Biochemist: The target is a HigA family addiction module antidote protein from a Chloroflexota bacterium.

Target sequence: MPMKSPPHPGDTVLVLCFEPFDLSITDAATHLKVDETYLAALCEGQDRITADLAVRLEQAFGGTAESWLRLQTAHDLELARSSTCDVERFEPAA

Starting binder: MYKYRIFFMLDKNVNVYEVLGELRGILAKTVISDEDLSYWFNDLFIFFSVTTDLDLESFIEFMEEALKNSDFLKKVPIRIRIREEKER

Folding the sequences together gives this model.
Amino acid sequence: MPMKSPPHPGDTVLVLCFEPFDLSITDAATHLKVDETYLAALCEGQDRITADLAVRLEQAFGGTAESWLRLQTAHDLELARSSTCDVERFEPAA
Amino acid sequence: MYKYRIFFMLDKNVNVYEVLGELRGILAKTVISDEDLSYWFNDLFIFFSVTTDLDLESFIEFMEEALKNSDFLKKVPIRIRIREEKER
Repeated sequence: MPMKSPPHPGDTVLVLCFEPFDLSITDAATHLKVDETYLAALCEGQDRITADLAVRLEQAFGGTAESWLRLQTAHDLELARSSTCDVERFEPAA
Repeated sequence: MYKYRIFFMLDKNVNVYEVLGELRGILAKTVISDEDLSYWFNDLFIFFSVTTDLDLESFIEFMEEALKNSDFLKKVPIRIRIREEKER
């Protein structure tokens, strides 16, 4: 049965990249050379994976930046679709 | 009953559809109903949500044995993490 939405992308980063290596948010932010406040927010589900972070995740932990961004996009779309109001298809006059 | 979220990360050269099929077969054995097993995937990740009678220790033991005994999966580099879902 298909899952309605994947885990938050930040939860995936935490569970698959940081926890297996006992990396604290501080240690991870230092290694990735990113802002610690941003990374903490991401892992709490309060921010998103940027293209810059996706490239850094690819280099540090594997996968591809594209696959990390597709994960983020799928999450964003599921959220938007569950809360989007009806919008009519644009029909040009004529 | 216990709820688990299972995270799989695949290697770049792995056929996700073959891995997904094998994992679905394995995890189906832990549930009573089709509604107790759901999944999401792309080319790199496979996620499952499982509702089962197995506690964490038993679930981990089941998964380790199943992965060890799969001729297909034991040859595939897969990163796995199991997280028990808590009610919020």

Structural biologist: All structures and effects here come from computation, not from experiment.

Biochemist: What does p.Leu44Arg + p.Phe45Lys + p.Phe48Met do to the binder?

Structural biologist: Predicted affinity is far lower, and no reliable complex emerges. Binder Phe45, on the third strand, normally rests against target Thr12, Leu16, Trp68 and Leu71. A charged lysine probably suits that greasy patch poorly, though the other swaps may contribute.

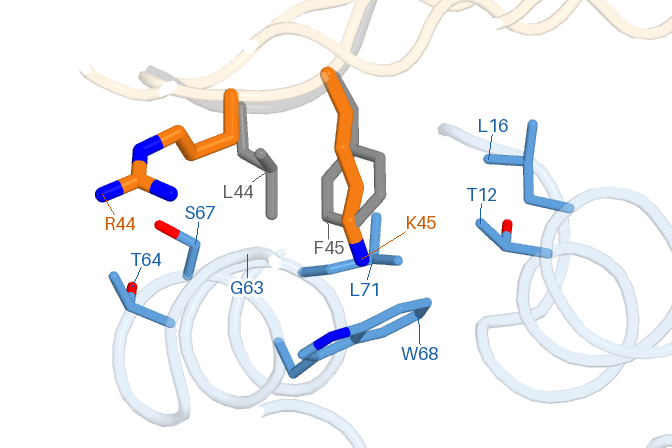
p.Phe45Lys + p.Leu44Arg overlaid on the earlier pose near target Leu16, Ser67 and Trp68, with old side chains gray, new ones orange and target residues blue. Dashes in these pictures mark polar contacts in a single prediction; the text counts only contacts that most of the models share.

Biochemist: And p.Asp34Glu + p.Tyr39Asn?

Structural biologist: Computed binding is essentially unchanged, so the starting design stays. On the second strand, Asn39 keeps the backbone hydrogen bond to target Met3 but loses tyrosine's bond and packing with Met1. Binder position 34 only grazes the target either way.

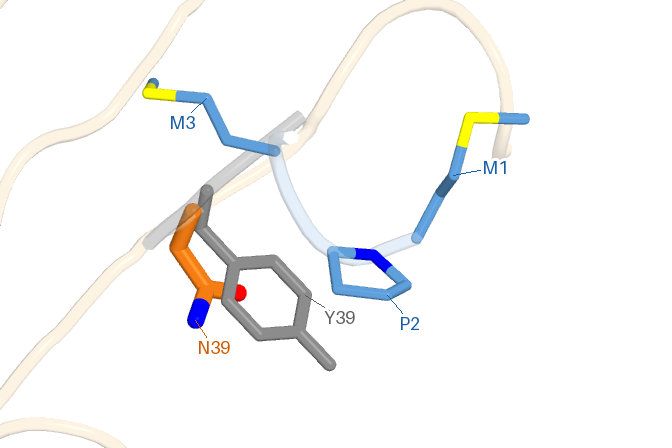
p.Tyr39Asn beside target Met1, Pro2 and Met3.

Biochemist: How does p.Phe45Trp + p.Arg81Tyr fare?

Structural biologist: The predicted effect is strongly negative, with no trustworthy pose. Tryptophan may be too bulky for Phe45's site, but the candidate also replaces Arg81, which lies against target Val15 and Pro20.

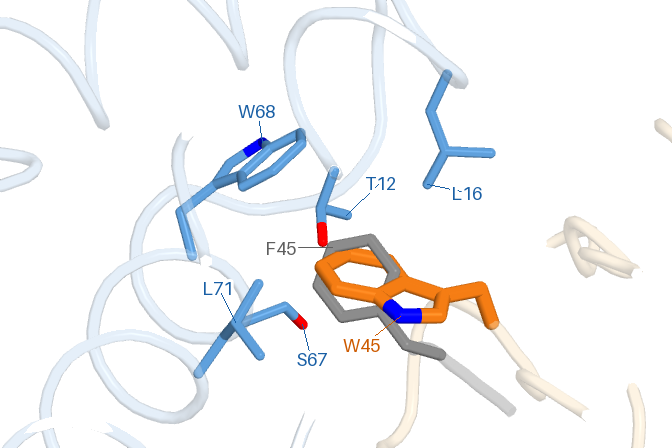
p.Phe45Trp with target Thr12, Leu16, Trp68 and Leu71.

Biochemist: What about p.Met9His + p.Trp40Val + p.Arg81Tyr?

Structural biologist: Computed binding goes down sharply, and the binder's placement is uncertain. Binder Trp40 spans target Met3, Pro6, Leu71 and Ala74, probably beyond a valine's reach. The swaps arrive together, so none takes sole blame.

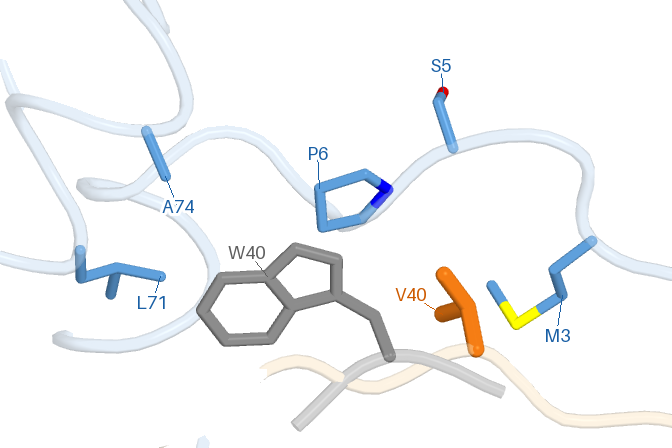
p.Trp40Val near target Met3, Pro6, Leu71 and Ala74.

Biochemist: And p.Met9Gln + p.Ser38His + p.Leu44Asp?

Structural biologist: Predicted affinity is higher, making this the current lead. In a binder loop, Asp44 keeps leucine's contact with target Ser67 and forms a salt bridge to Arg70, while neighbouring Asp43 gives up its bonds to both. His38 extends serine's contact with target Met3 to Met1 and Pro2, and Gln9 still touches Leu16. Any of these could supply the gain.

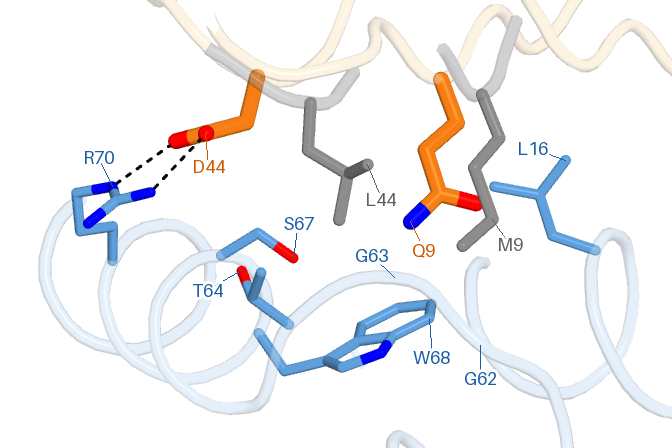
p.Met9Gln + p.Leu44Asp with target Leu16, Ser67 and Arg70.

Biochemist: What happens with p.Phe47Leu + p.Phe48Lys?

Structural biologist: The modelled interaction gets much weaker, without a dependable pose. Binder Phe47 covers target Pro6, Pro7, Thr12 and Leu71, whereas Phe48 hardly meets the target. Leucine may underfill the site, or lysine may unsettle the binder's sheet.

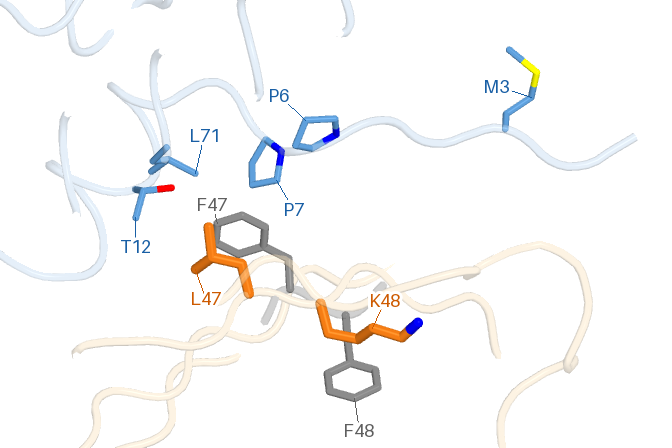
p.Phe47Leu + p.Phe48Lys near target Pro6, Pro7, Thr12 and Leu71.

Biochemist: And p.Trp40Leu alone?

Structural biologist: It is expected to reduce affinity greatly, leaving no convincing complex. Leucine is hydrophobic too, so the broad indole ring seems to matter, bridging the target's N-terminal loop and the helix bearing Leu71 and Ala74.

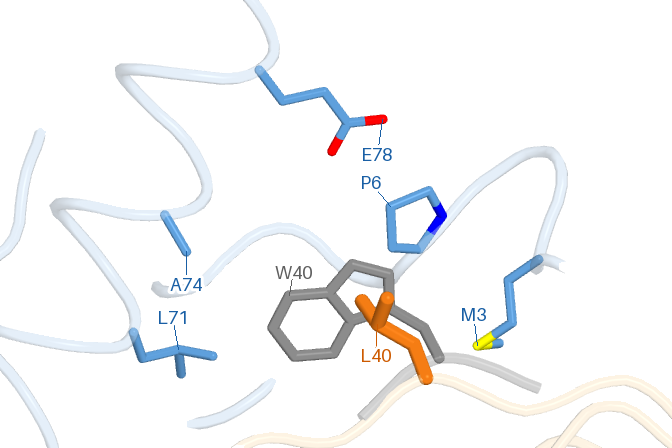
p.Trp40Leu with target Met3, Pro6, Leu71 and Ala74.

Biochemist: What does p.Ser49Asp do?

Structural biologist: Computed binding goes up, and the swap joins the current lead. On the third strand, serine only brushes target Met3, while aspartate sits against it. The extra reach may help, but no salt bridge appears to explain a benefit from the charge.

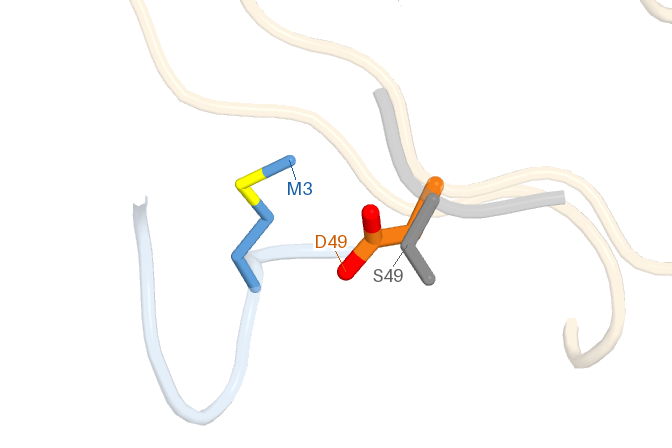
p.Ser49Asp beside target Met3.

Biochemist: How about p.Arg83Lys + p.Lys86Pro?

Structural biologist: The predicted effect is negative. On the fourth strand, Arg83 pairs with target Asp11; lysine instead pairs with Glu19 and touches Val15. That may be a poorer trade, although binder Pro86, which makes no lasting contact, could act indirectly.

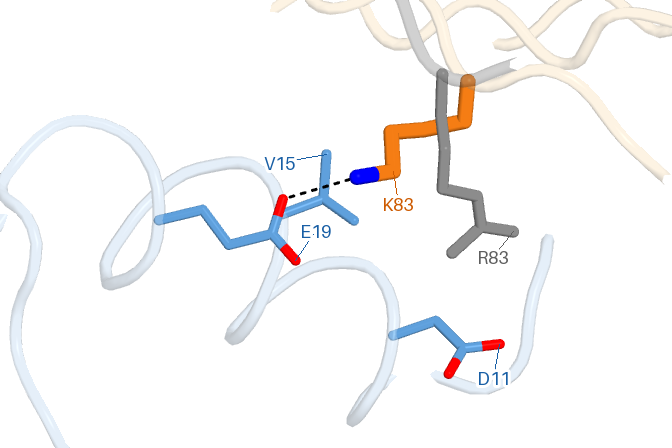
p.Arg83Lys with target Asp11, Val15 and Glu19.

Biochemist: And p.Phe45Val + p.Asp49Tyr?

Structural biologist: Predicted affinity is much lower, with no settled binding mode. Valine probably cannot fill the space Phe45 occupies among target Leu16, Trp68 and Leu71, and the helpful Asp49 disappears too.

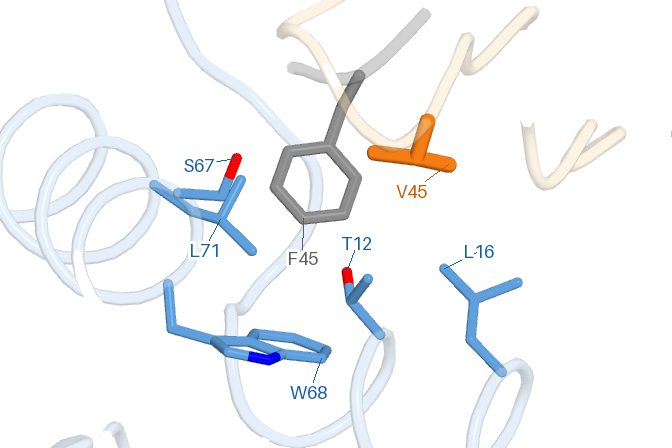
p.Phe45Val near target Leu16, Trp68 and Leu71.

Biochemist: What comes of p.Leu37Ser + p.Trp40Ala + p.Asp44Ile?

Structural biologist: The modelled interaction gets weaker. Of tryptophan's target partners, Ala40 retains only Met3, and Ile44 cannot keep the salt bridge to Arg70. Binder position 37 stays marginal. New contacts from binder Lys12, Asn42 and Asp43 apparently fail to compensate.

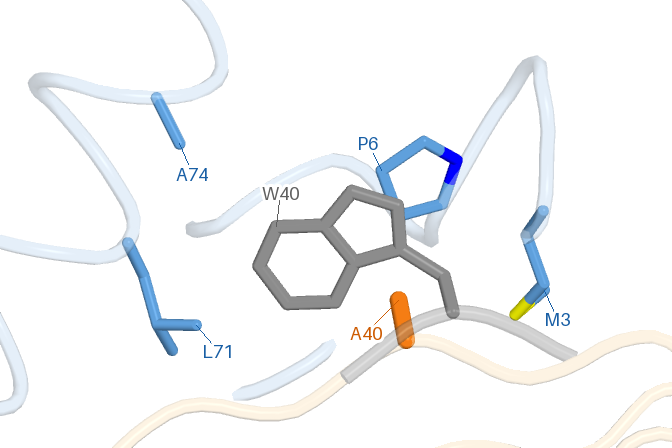
p.Trp40Ala with target Met3, Pro6, Leu71 and Ala74.

Biochemist: And p.Leu37Ile?

Structural biologist: The predicted effect is neutral, so the current lead keeps leucine. Ile37 makes a backbone hydrogen bond to target Met1, which leucine only skims here, but that bond needs no particular side chain.

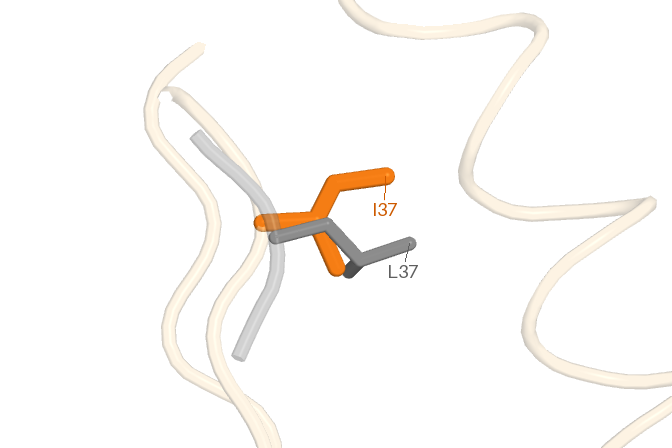
p.Leu37Ile, with no target residue near enough to draw.

Biochemist: What about p.Phe47Trp + p.Arg81Gln?

Structural biologist: Computed binding goes down steeply. Trp47 gains a hydrogen bond to target Thr12 but loses Met3, while Gln81 keeps target Val15 and loses Leu16 and Pro20. The larger ring may shift the binder's seating, though this pair cannot establish that.

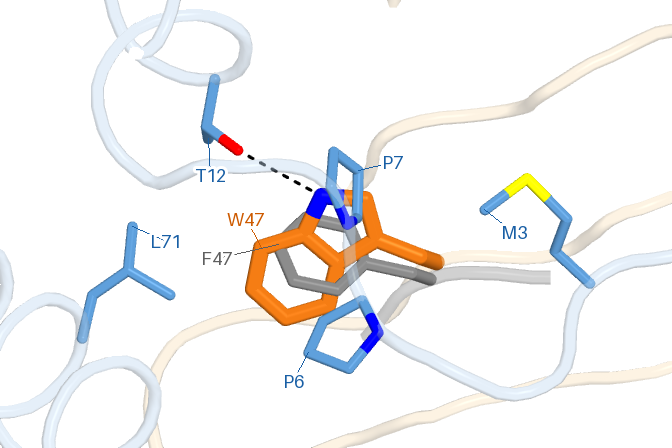
p.Phe47Trp among target Met3, Pro7, Thr12 and Leu71.

Biochemist: How does p.Trp40Leu behave now that Asp49 is present?

Structural biologist: Predicted affinity is again lower, though less drastically. This time a pose holds: Leu40 touches target Met3 and Pro6 but misses Leu71 and Ala74, supporting the idea that tryptophan's span matters.

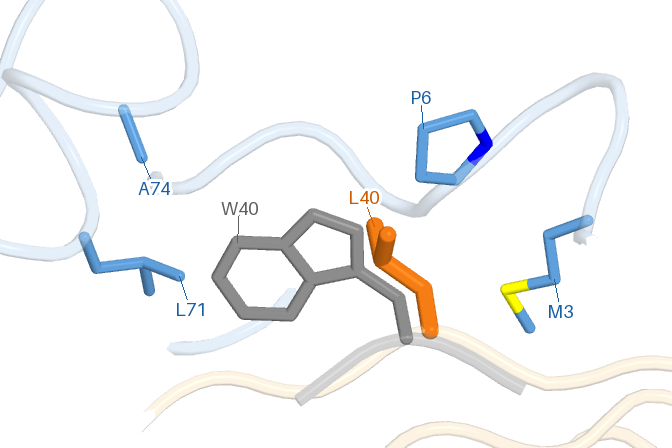
p.Trp40Leu near target Met3, Pro6, Leu71 and Ala74.

Biochemist: And p.His38Ser + p.Arg81Gln?

Structural biologist: The pair is expected to enhance affinity, and becomes the current lead. The restored Ser38 touches target Met1 and Met3, dropping Pro2, while Gln81 keeps arginine's contacts with target Val15, Leu16 and Pro20. These contacts don't explain the gain. Gln81 is evidently tolerated here, which casts more suspicion on Trp47 earlier.

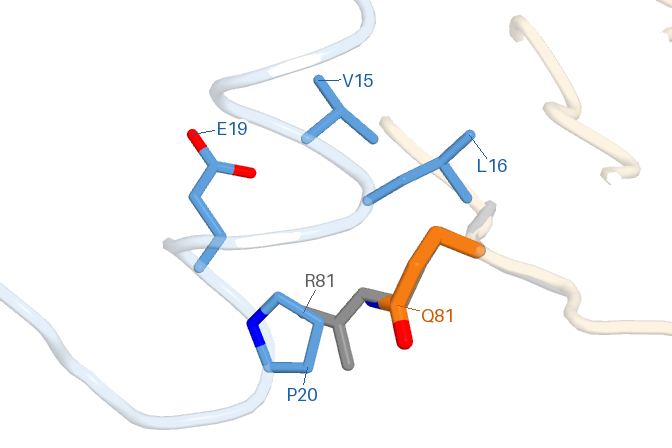
p.Arg81Gln with target Val15, Leu16 and Pro20.

Biochemist: What does p.Val19Ala + p.Asp43Gly do?

Structural biologist: The modelled interaction gets far weaker. Neither original residue holds a steady target contact, but binder Asp44 loses its salt bridge to target Arg70 and hydrogen-bonds to Thr64 and Ser67 instead. Glycine may loosen the loop, or Ala19 may disturb packing of the binder's first helix.

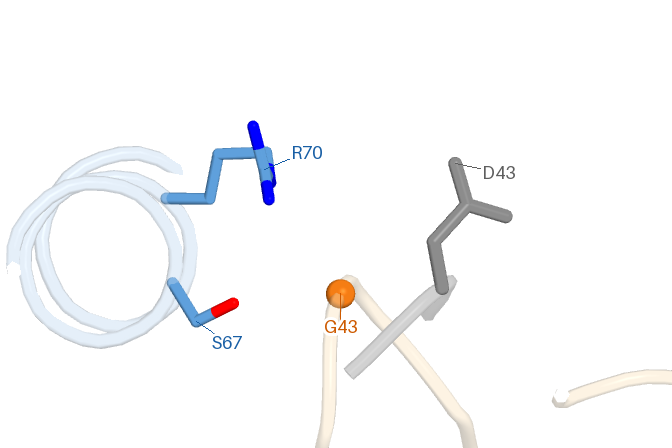
p.Asp43Gly near target Ser67 and Arg70.

Biochemist: And p.Val19Ala + p.Asp43Gly + p.Glu61Lys?

Structural biologist: Computed binding goes down relative to the current lead, and Asp44 again loses target Arg70. The drop is smaller with Lys61, but that residue, on the binder's second helix, has no stable target contact to explain why.

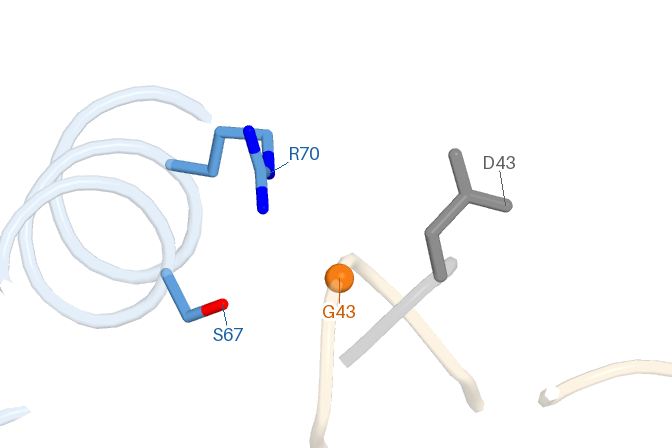
p.Asp43Gly, in the candidate with p.Glu61Lys, beside target Ser67 and Arg70.

Biochemist: Which design comes out best overall?

Structural biologist: The one carrying p.Met9Gln + p.Leu44Asp + p.Ser49Asp + p.Arg81Gln. Its predicted affinity is far higher than the starting design's, and its interface is modelled with confidence.

Final binder: MYKYRIFFQLDKNVNVYEVLGELRGILAKTVISDEDLSYWFNDDFIFFDVTTDLDLESFIEFMEEALKNSDFLKKVPIRIQIREEKER

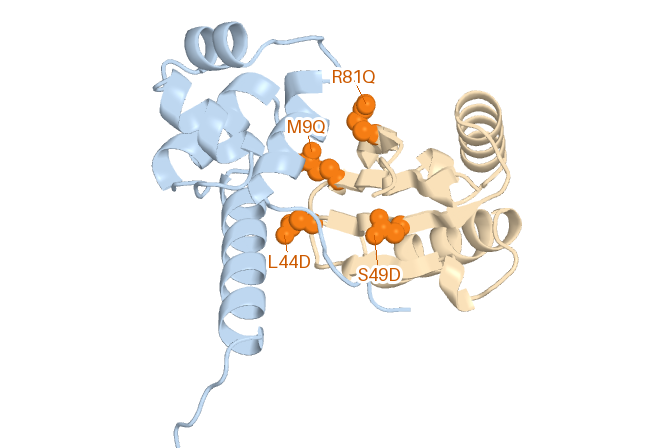
The final complex, with the target pale blue, the binder pale orange and side chains that differ from the start as orange spheres.

Biochemist: So what does this target want from a binder?

Structural biologist: The predictions favor an aromatic core. Binder Trp40 links the target's N-terminal loop to Leu71 and Ala74, while Phe45 and Phe47, alongside the unvaried Phe7, cover the surface around target Pro7, Thr12, Leu16 and Leu71. Binder Leu37 and Tyr39 bond through their backbones to target Met1 and Met3, and tolerate some side-chain change.

Around that core, they favor polar binder residues: Asp44 facing target Arg70, Arg83 facing Asp11, Asp49 against Met3, and glutamines at 9 and 81 beside Leu16. Of these, only Asp49 has an isolated benefit.

They argue against shrinking Trp40 and, less certainly because those swaps come in combinations, against resizing Phe45 or Phe47, putting a charge at 45, or pairing Gly43 with Ala19.